# Tuning a nanobody against a Succinimonas ATP-binding protein

Target, an ATP-binding protein from Succinimonas: MIVEKEFNSDIESLNDIQDFISQTAKNCDIPENIILRLNICTDEIVSNIIKFSEARTLSLKFVSGDDGRSFCSISYIDNGKPFNPVTEAKELDTSVPLEDREEGGMGVFIVKKMTKSVTYERDGNLNIFTISI

Starting nanobody (VHH): QVQLQESGGGLVQAGGSLRLSCAASGTISILNAMGWYRQAPGKERELVASIFGDDRTNYADSVKGRFTISRDNAKNTVYLQMNSLKPEDTAVYYCAVWVFADSPDLPDEVYWGQGTQVTVSS

This is the structural model for those sequences.
Amino acid sequence: MIVEKEFNSDIESLNDIQDFISQTAKNCDIPENIILRLNICTDEIVSNIIKFSEARTLSLKFVSGDDGRSFCSISYIDNGKPFNPVTEAKELDTSVPLEDREEGGMGVFIVKKMTKSVTYERDGNLNIFTISI
Amino acid sequence: QVQLQESGGGLVQAGGSLRLSCAASGTISILNAMGWYRQAPGKERELVASIFGDDRTNYADSVKGRFTISRDNAKNTVYLQMNSLKPEDTAVYYCAVWVFADSPDLPDEVYWGQGTQVTVSS
């Protein structure tokens, strides 16, 4: 099953984006703990897109189905400036001990912890960031 | 094992405020999500607010602008500040903690508190 929806790339849309993910995942019989992992990842990814890519719009593509190892995948597709969060996540992973991170800044490190895979691709004027859980 | 102790519920007049607390025992870290759910008579339990880390919060539409979730990681405690309370907020409020497994072969765990009654009179 493939479900896709477009949103404005702004903070006011974040709740609608999370509702879309939660409803779509429930319709695909995805367990609640996996939905919670998706919500946590989406909050981080969308916040980064809003902050760094300066996109006007953001599309989410949800793909259900098991490739033998995953419950689902989500692609976050924006038309902003090139931004590769995989490179930035490596810097965050090495800079601060976990016990000192109470003020936030967990970034894409959290996404990597919560998912089985994370990929990034720039296709023309689009950033395509994909997670699988 | 995680054990949860809720406090702060009670009777309050409409327009008033309450602060709920939930202290967690056991192994809790900033990598665990914590939150509040509520269940009114005859309704399904619904998410009210959740927090992950120190600033990743989510709120139900019905409470946005009135409720604030926070956590004190040193005390393993999550709080729900409830302002401008309405009779519709009357429910049993439950604390929850999600503990995420590091391995895909092991289940994630959720722990629930006993619930605390919040009653808002008009």

Numbering is sequential along each chain, not by an antibody scheme. All structures and outcomes here come from computation, not measurement.

The site is mostly helical. The target's Leu36, Ile40, Ile110 and Met114 form a hydrophobic patch, bordered by Asn33, basic Arg37 and Lys113, and acidic Asp43 and Glu44. Each variant is compared with the parent sequence, meaning the best design so far.

## Variant 1: CDR2

With Phe52 to Ile and Tyr59 to Val, the predicted grip on the target is looser than before. Phe52 lies against the target's Ile40, Ile110 and Met114, while Tyr59 has no consistent partner. The variant gives no reliable pose. Lost aromatic packing is plausible, but the mutations cannot be separated.

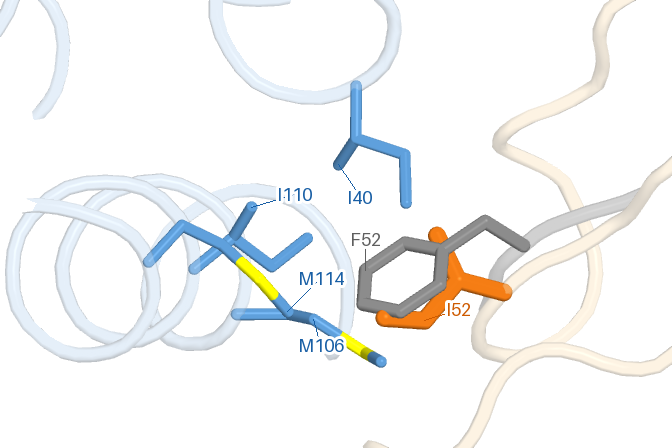
Phe52 to Ile near target Ile40, Ile110 and Met114, with the old side chain gray, the new one orange and target residues blue. Here and below, any dashes link polar atoms that lie close in one sampled model; the text counts only contacts that most of the models share.

## Variant 2: CDR3

Phe100 to Leu is strongly unfavorable for predicted binding. The ring touches the target's Leu36, Arg37, Ile40 and Met114, and no convincing complex emerges with leucine. Hydrophobicity alone is apparently insufficient without the ring's size and shape.

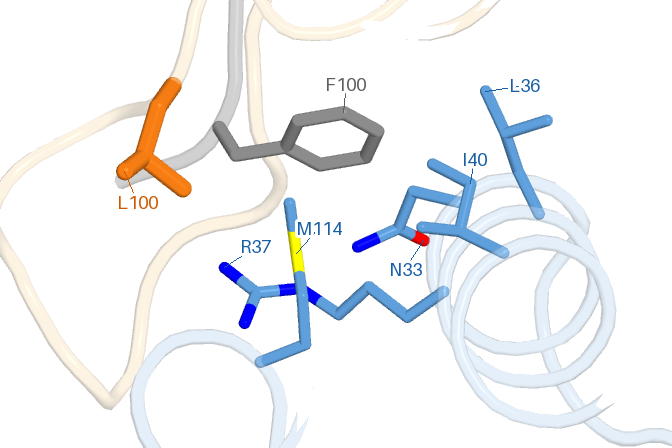
Phe100 to Leu, overlaid on the parent pose, with target Leu36, Arg37, Ile40 and Met114.

## Variant 3: CDR1

The Ile30 to Trp variant, set against the parent sequence, is a stronger predicted binder. Its packing moves from the target's Arg101 and Met106 to Glu102 and Ile110, so the larger indole may reach the hydrophobic patch better. Trp30 is carried forward.

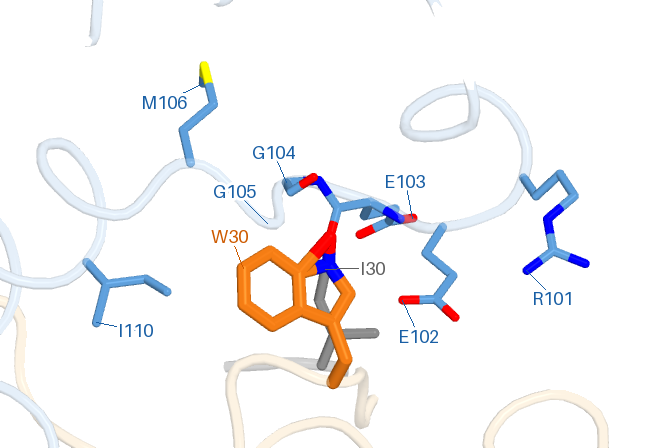
Ile30 to Trp beside target Arg101, Glu102, Met106 and Ile110.

## Variant 4: CDR3

In terms of predicted binding, Phe100 to Trp with Asp102 to Asn makes the nanobody far inferior to its parent. The variant cannot be placed reliably. Tryptophan may crowd the spot phenylalanine fills, and asparagine lacks the charge for Asp102's salt bridge to target Lys113. Either could be responsible.

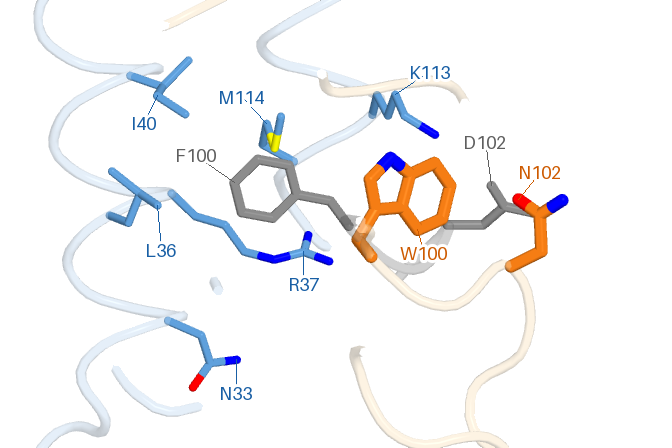
Phe100 to Trp and Asp102 to Asn, overlaid on the parent pose, near target Ile40 and Lys113.

## Variant 5: CDR2 and CDR3

For Asp54 to Glu with Asp108 to Leu, the result is a large loss in computed binding. In the parent, Asp108 hydrogen-bonds to target Asn33 and salt-bridges to target Arg37, which leucine's side chain cannot do. Glutamate meanwhile preserves Asp54's negative charge, which sits near target Glu102. Without a dependable pose, the cause remains uncertain.

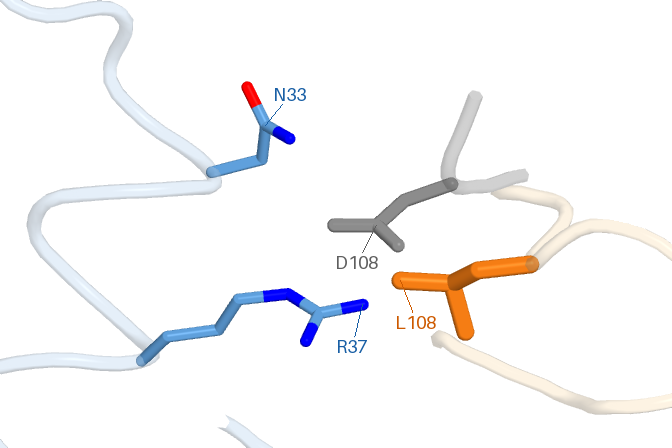
Asp108 to Leu, overlaid on the parent pose, with target Asn33 and Arg37.

## Variant 6: CDR2

Once Phe52 to Tyr is introduced, the nanobody becomes a weaker predicted binder. On the target, the ring keeps Ile40, trades Ile110 and Met114 for Leu36 and Asn39, and gains a hydrogen bond to Gln18. Binder Leu31 also picks up target Ile110. The gains apparently fail to repay the lost packing.

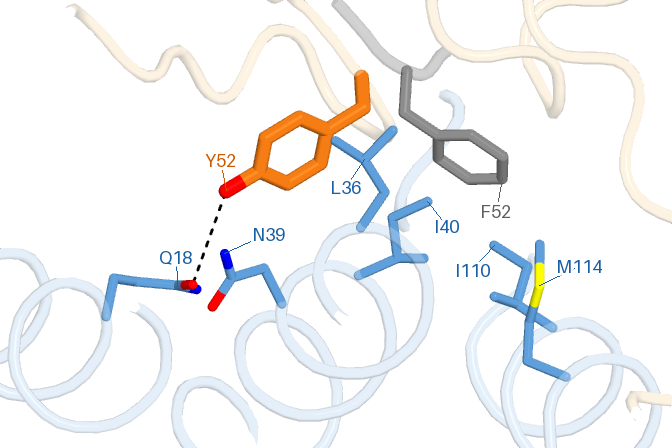
Phe52 to Tyr among target Gln18, Leu36, Asn39, Ile40, Ile110 and Met114.

## Variant 7: CDR2

With Phe52 to Asn and Arg56 to Lys, the modelled grip is far looser. No trustworthy pose is found. Asparagine replaces a ring on the hydrophobic patch with a small polar group, and lysine may imperfectly reproduce Arg56's packing and salt bridge with target Asp43.

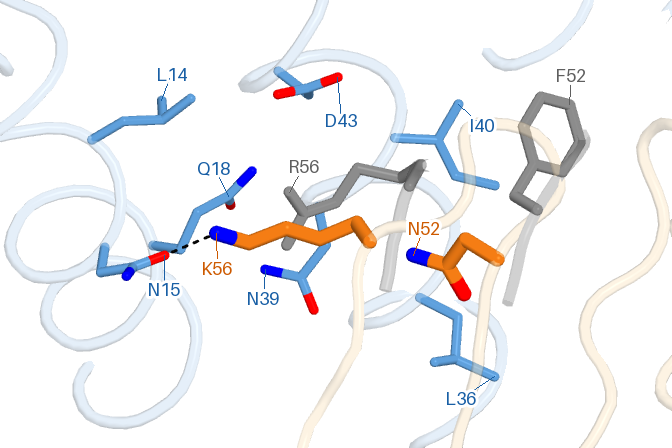
Phe52 to Asn and Arg56 to Lys near target Gln18, Ile40 and Asp43.

## Variant 8: CDR1 and CDR3

Leu31 to Phe with Pro104 to Thr is highly unfavorable for predicted binding. Leu31 touches target Phe109, while Pro104 nestles against the target's Arg37, Met114, Thr115, Lys116 and Ile133. The new contacts are unresolved. Losing proline's packing and rigidity could hurt, though this pair isolates neither mutation.

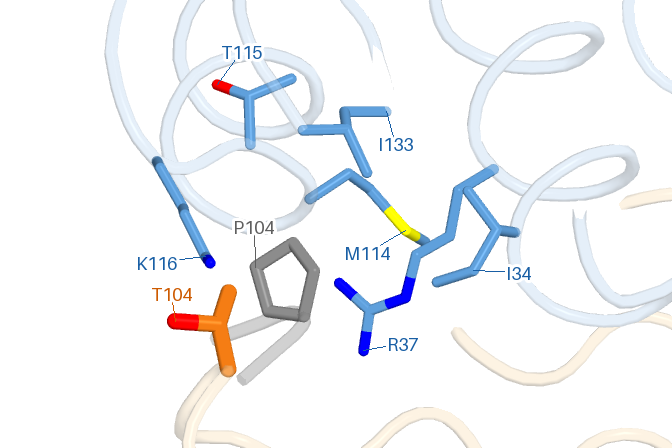
Pro104 to Thr beside target Arg37, Met114, Thr115, Lys116 and Ile133.

## Variant 9: CDR3

Set against the parent sequence, the Ser103 to Thr and Pro104 to Ser variant is a much weaker predicted binder. It has no reliable placement. Ser103 only grazes the target's Arg37 and Lys116, so suspicion falls on removing the well-packed proline, a change shared with the previous variant.

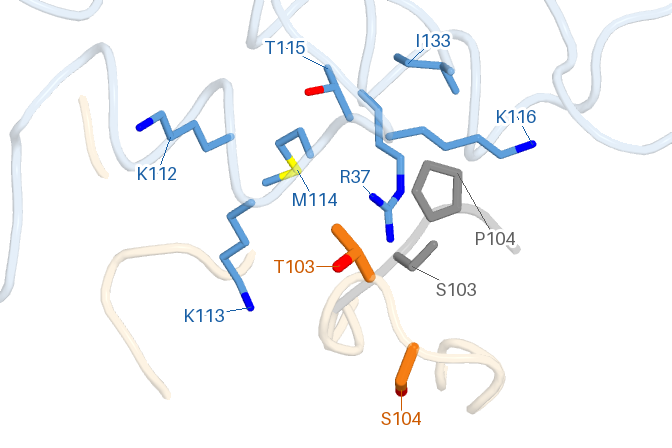
Ser103 to Thr and Pro104 to Ser, overlaid on the parent pose, near target Arg37, Met114 and Lys116.

## Variant 10: CDR3

For binding, Asp108 to Gln is expected to leave the nanobody far inferior to its parent. No credible pose survives this single change. Glutamine can hydrogen-bond but is longer and neutral, suggesting that the target's Asn33 and Arg37 prefer a short carboxylate.

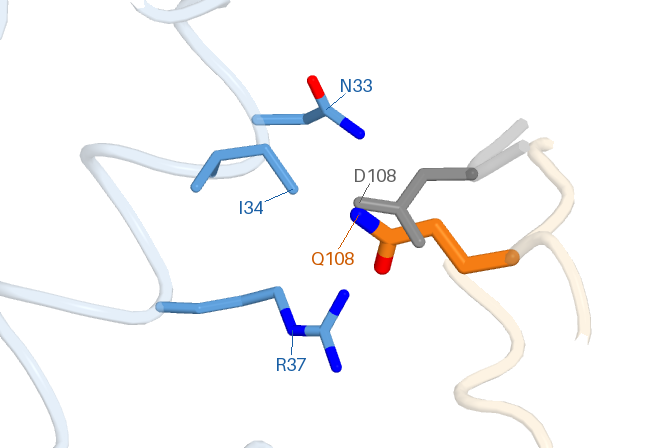
Asp108 to Gln facing target Asn33 and Arg37.

## Variant 11: CDR3

Asp105 to Ser with Asp108 to Asn gives a large loss in computed binding. Both mutations remove salt-bridging charges: Asp105 pairs with target Lys116, and Asp108 with target Arg37. The variant's pose is uncertain. Asparagine preserves aspartate's size, which hints that charge matters, but either mutation could contribute.

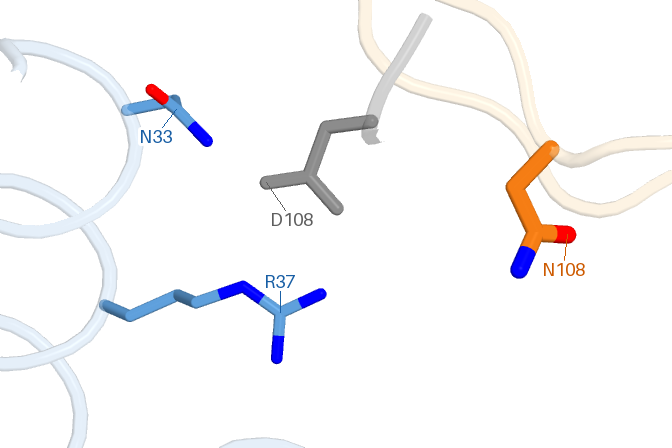
Asp108 to Asn, overlaid on the parent pose, with target Asn33 and Arg37.

## Variant 12: CDR1 and CDR2

Once Leu31 to Phe and Asp54 to Arg are introduced, the nanobody becomes a tighter predicted binder. Phe31 keeps target Phe109 and adds Met106, Ile110 and Lys113. Where Asp54 sat near like-charged target Glu102, Arg54 makes a salt bridge to target Glu44 and a backbone hydrogen bond with target Asp43.

The pose shifts: binder Ala33 meets target Leu36, and binder Phe52 exchanges the target's Ile110 and Met114 for Gln18 and Leu36. Broader packing and better charge matching may both help. Phe31's presence here also points to proline loss as the problem in variant 8. Both mutations are kept.

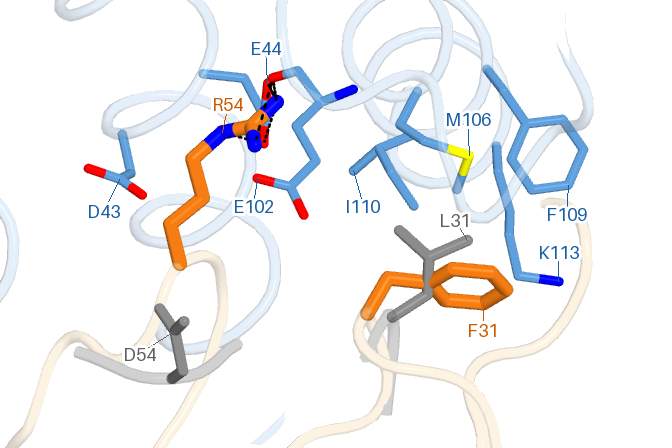
Leu31 to Phe and Asp54 to Arg, with the parent overlaid on the new pose, near target Asp43, Glu44, Phe109 and Ile110.

## Variant 13: CDR3

With Ser103 to Gly, the predicted grip is about the same as before. The backbone hydrogen bond with target Arg37 persists, and another forms with the backbone of target Lys113. The side chain seems dispensable, but without a clear gain, Ser103 stays.

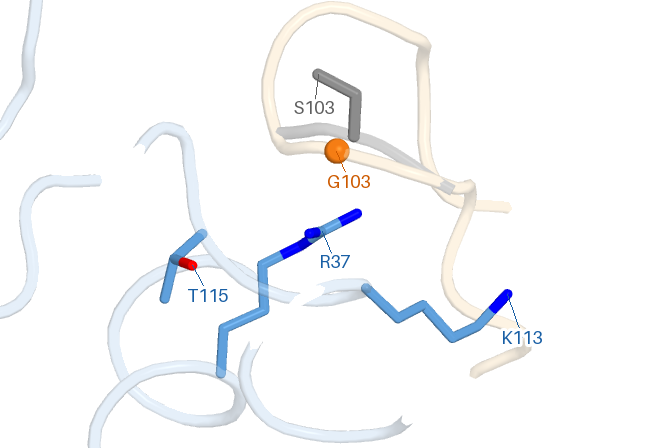
Ser103 to Gly beside target Arg37, Lys113 and Thr115.

## Variant 14: CDR2

Gly53 to Asp with Arg54 to Tyr is unfavorable for predicted binding. Gly53 brushes the target's Ile40 and Asp43, and Arg54 engages its Asp43 and Glu44, but neither replacement holds a contact. The pose shifts, returning binder Phe52 to the target's Ile110 and Met114 and pulling binder Ala33 off target Leu36. Making this loop more negative beside two acids is a likely cause.

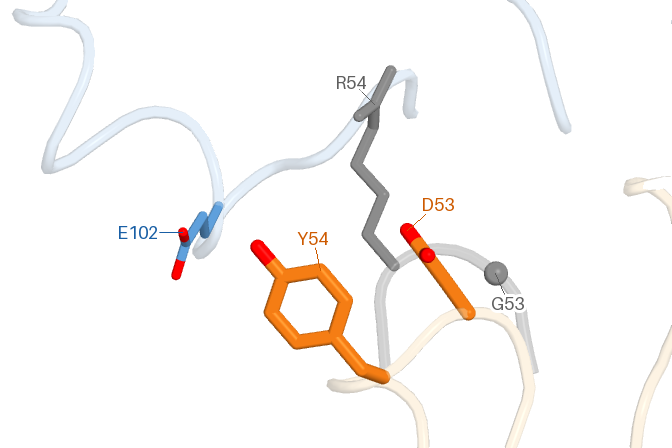
Gly53 to Asp and Arg54 to Tyr, with the parent overlaid on the new pose, near target Glu102.

## Variant 15: CDR1

The Trp30 to Arg and Ala33 to Val variant, set against the parent sequence, is a stronger predicted binder. Position 30 trades packing on the target's Met106 and Ile110 for a salt bridge to its Glu44. Val33 keeps target Leu36 and also reaches Ile40.

Elsewhere, binder Arg54 gains a salt bridge to target Asp43 and framework Tyr37 meets target Glu32, although binder Arg56 loses hydrogen bonds to the target's Asn15 and Gln18. Added positive charge and fuller packing could each contribute, and both mutations are kept.

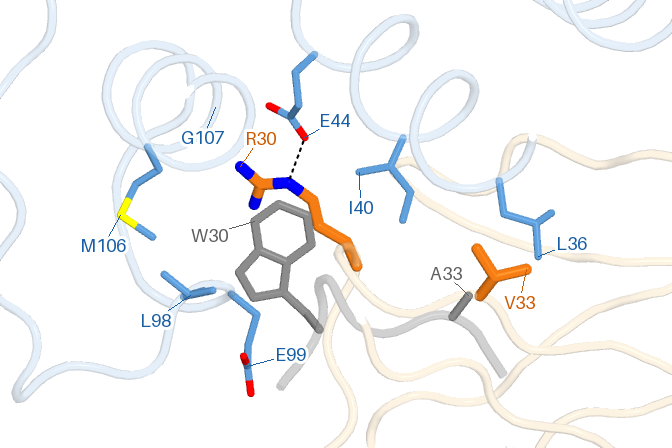
Trp30 to Arg and Ala33 to Val near target Leu36, Ile40, Glu44 and Met106.

## Variant 16: CDR2 and CDR3

In terms of predicted binding, Arg54 to His with Phe100 to Asp is far inferior to the parent sequence. No dependable complex emerges. Shorter, mostly neutral histidine is unlikely to keep the salt bridges to the target's Asp43 and Glu44, while aspartate would put a charge on the hydrophobic patch.

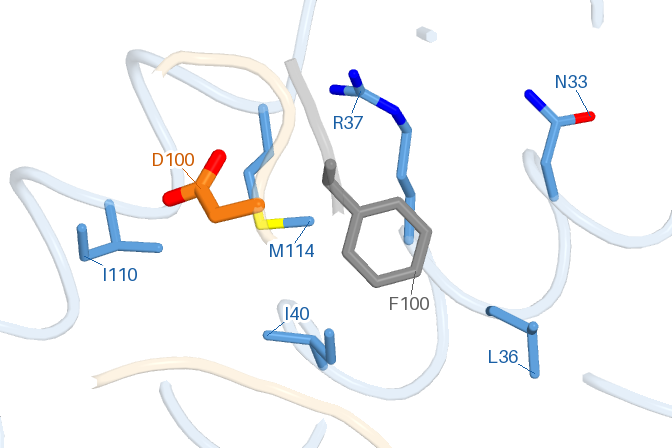
Phe100 to Asp, overlaid on the parent pose, with target Leu36, Arg37, Ile40 and Met114.

## The resulting design

Variant 15 is the best overall, with a confidently modelled interface and much better predicted binding than the start. It carries Ile30 to Arg, Leu31 to Phe, Ala33 to Val and Asp54 to Arg.

Final sequence: QVQLQESGGGLVQAGGSLRLSCAASGTISRFNVMGWYRQAPGKERELVASIFGRDRTNYADSVKGRFTISRDNAKNTVYLQMNSLKPEDTAVYYCAVWVFADSPDLPDEVYWGQGTQVTVSS

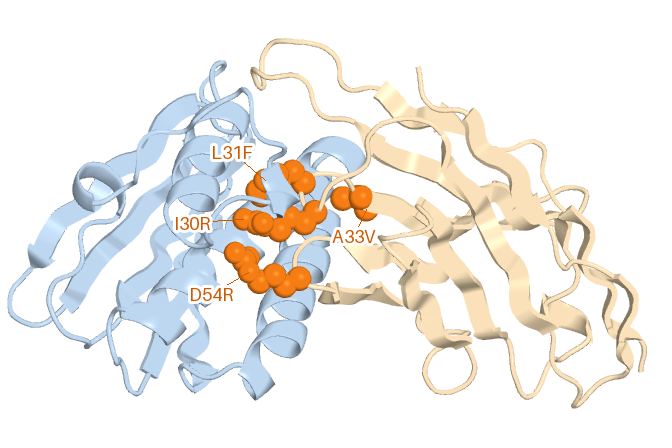
The final complex, with the target pale blue, the nanobody pale orange and mutated side chains as orange spheres.

## What this target wants

The predictions favor a hydrophobic center flanked by matched charges. In the center, binder Phe100, Val33 and Trp98 pack around target Leu36, while binder Phe31 covers the target's Met106 and Ile110. Keep phenylalanine at binder positions 52 and 100, where even tyrosine and leucine, respectively, fare worse.

On the acidic flank, the favored design has arginines at 30, 54 and 56 facing the target's Asp43 and Glu44. On the basic flank, it keeps Asp108 for the target's Asn33 and Arg37, and probably needs Pro104 against the target's Met114 to Lys116. Binder position 103 tolerates glycine.

Avoid shrinking the central aromatics or neutralizing binder Asp108. Paired mutations also argue, less directly, against replacing Pro104 or placing acids at binder positions 53 and 54.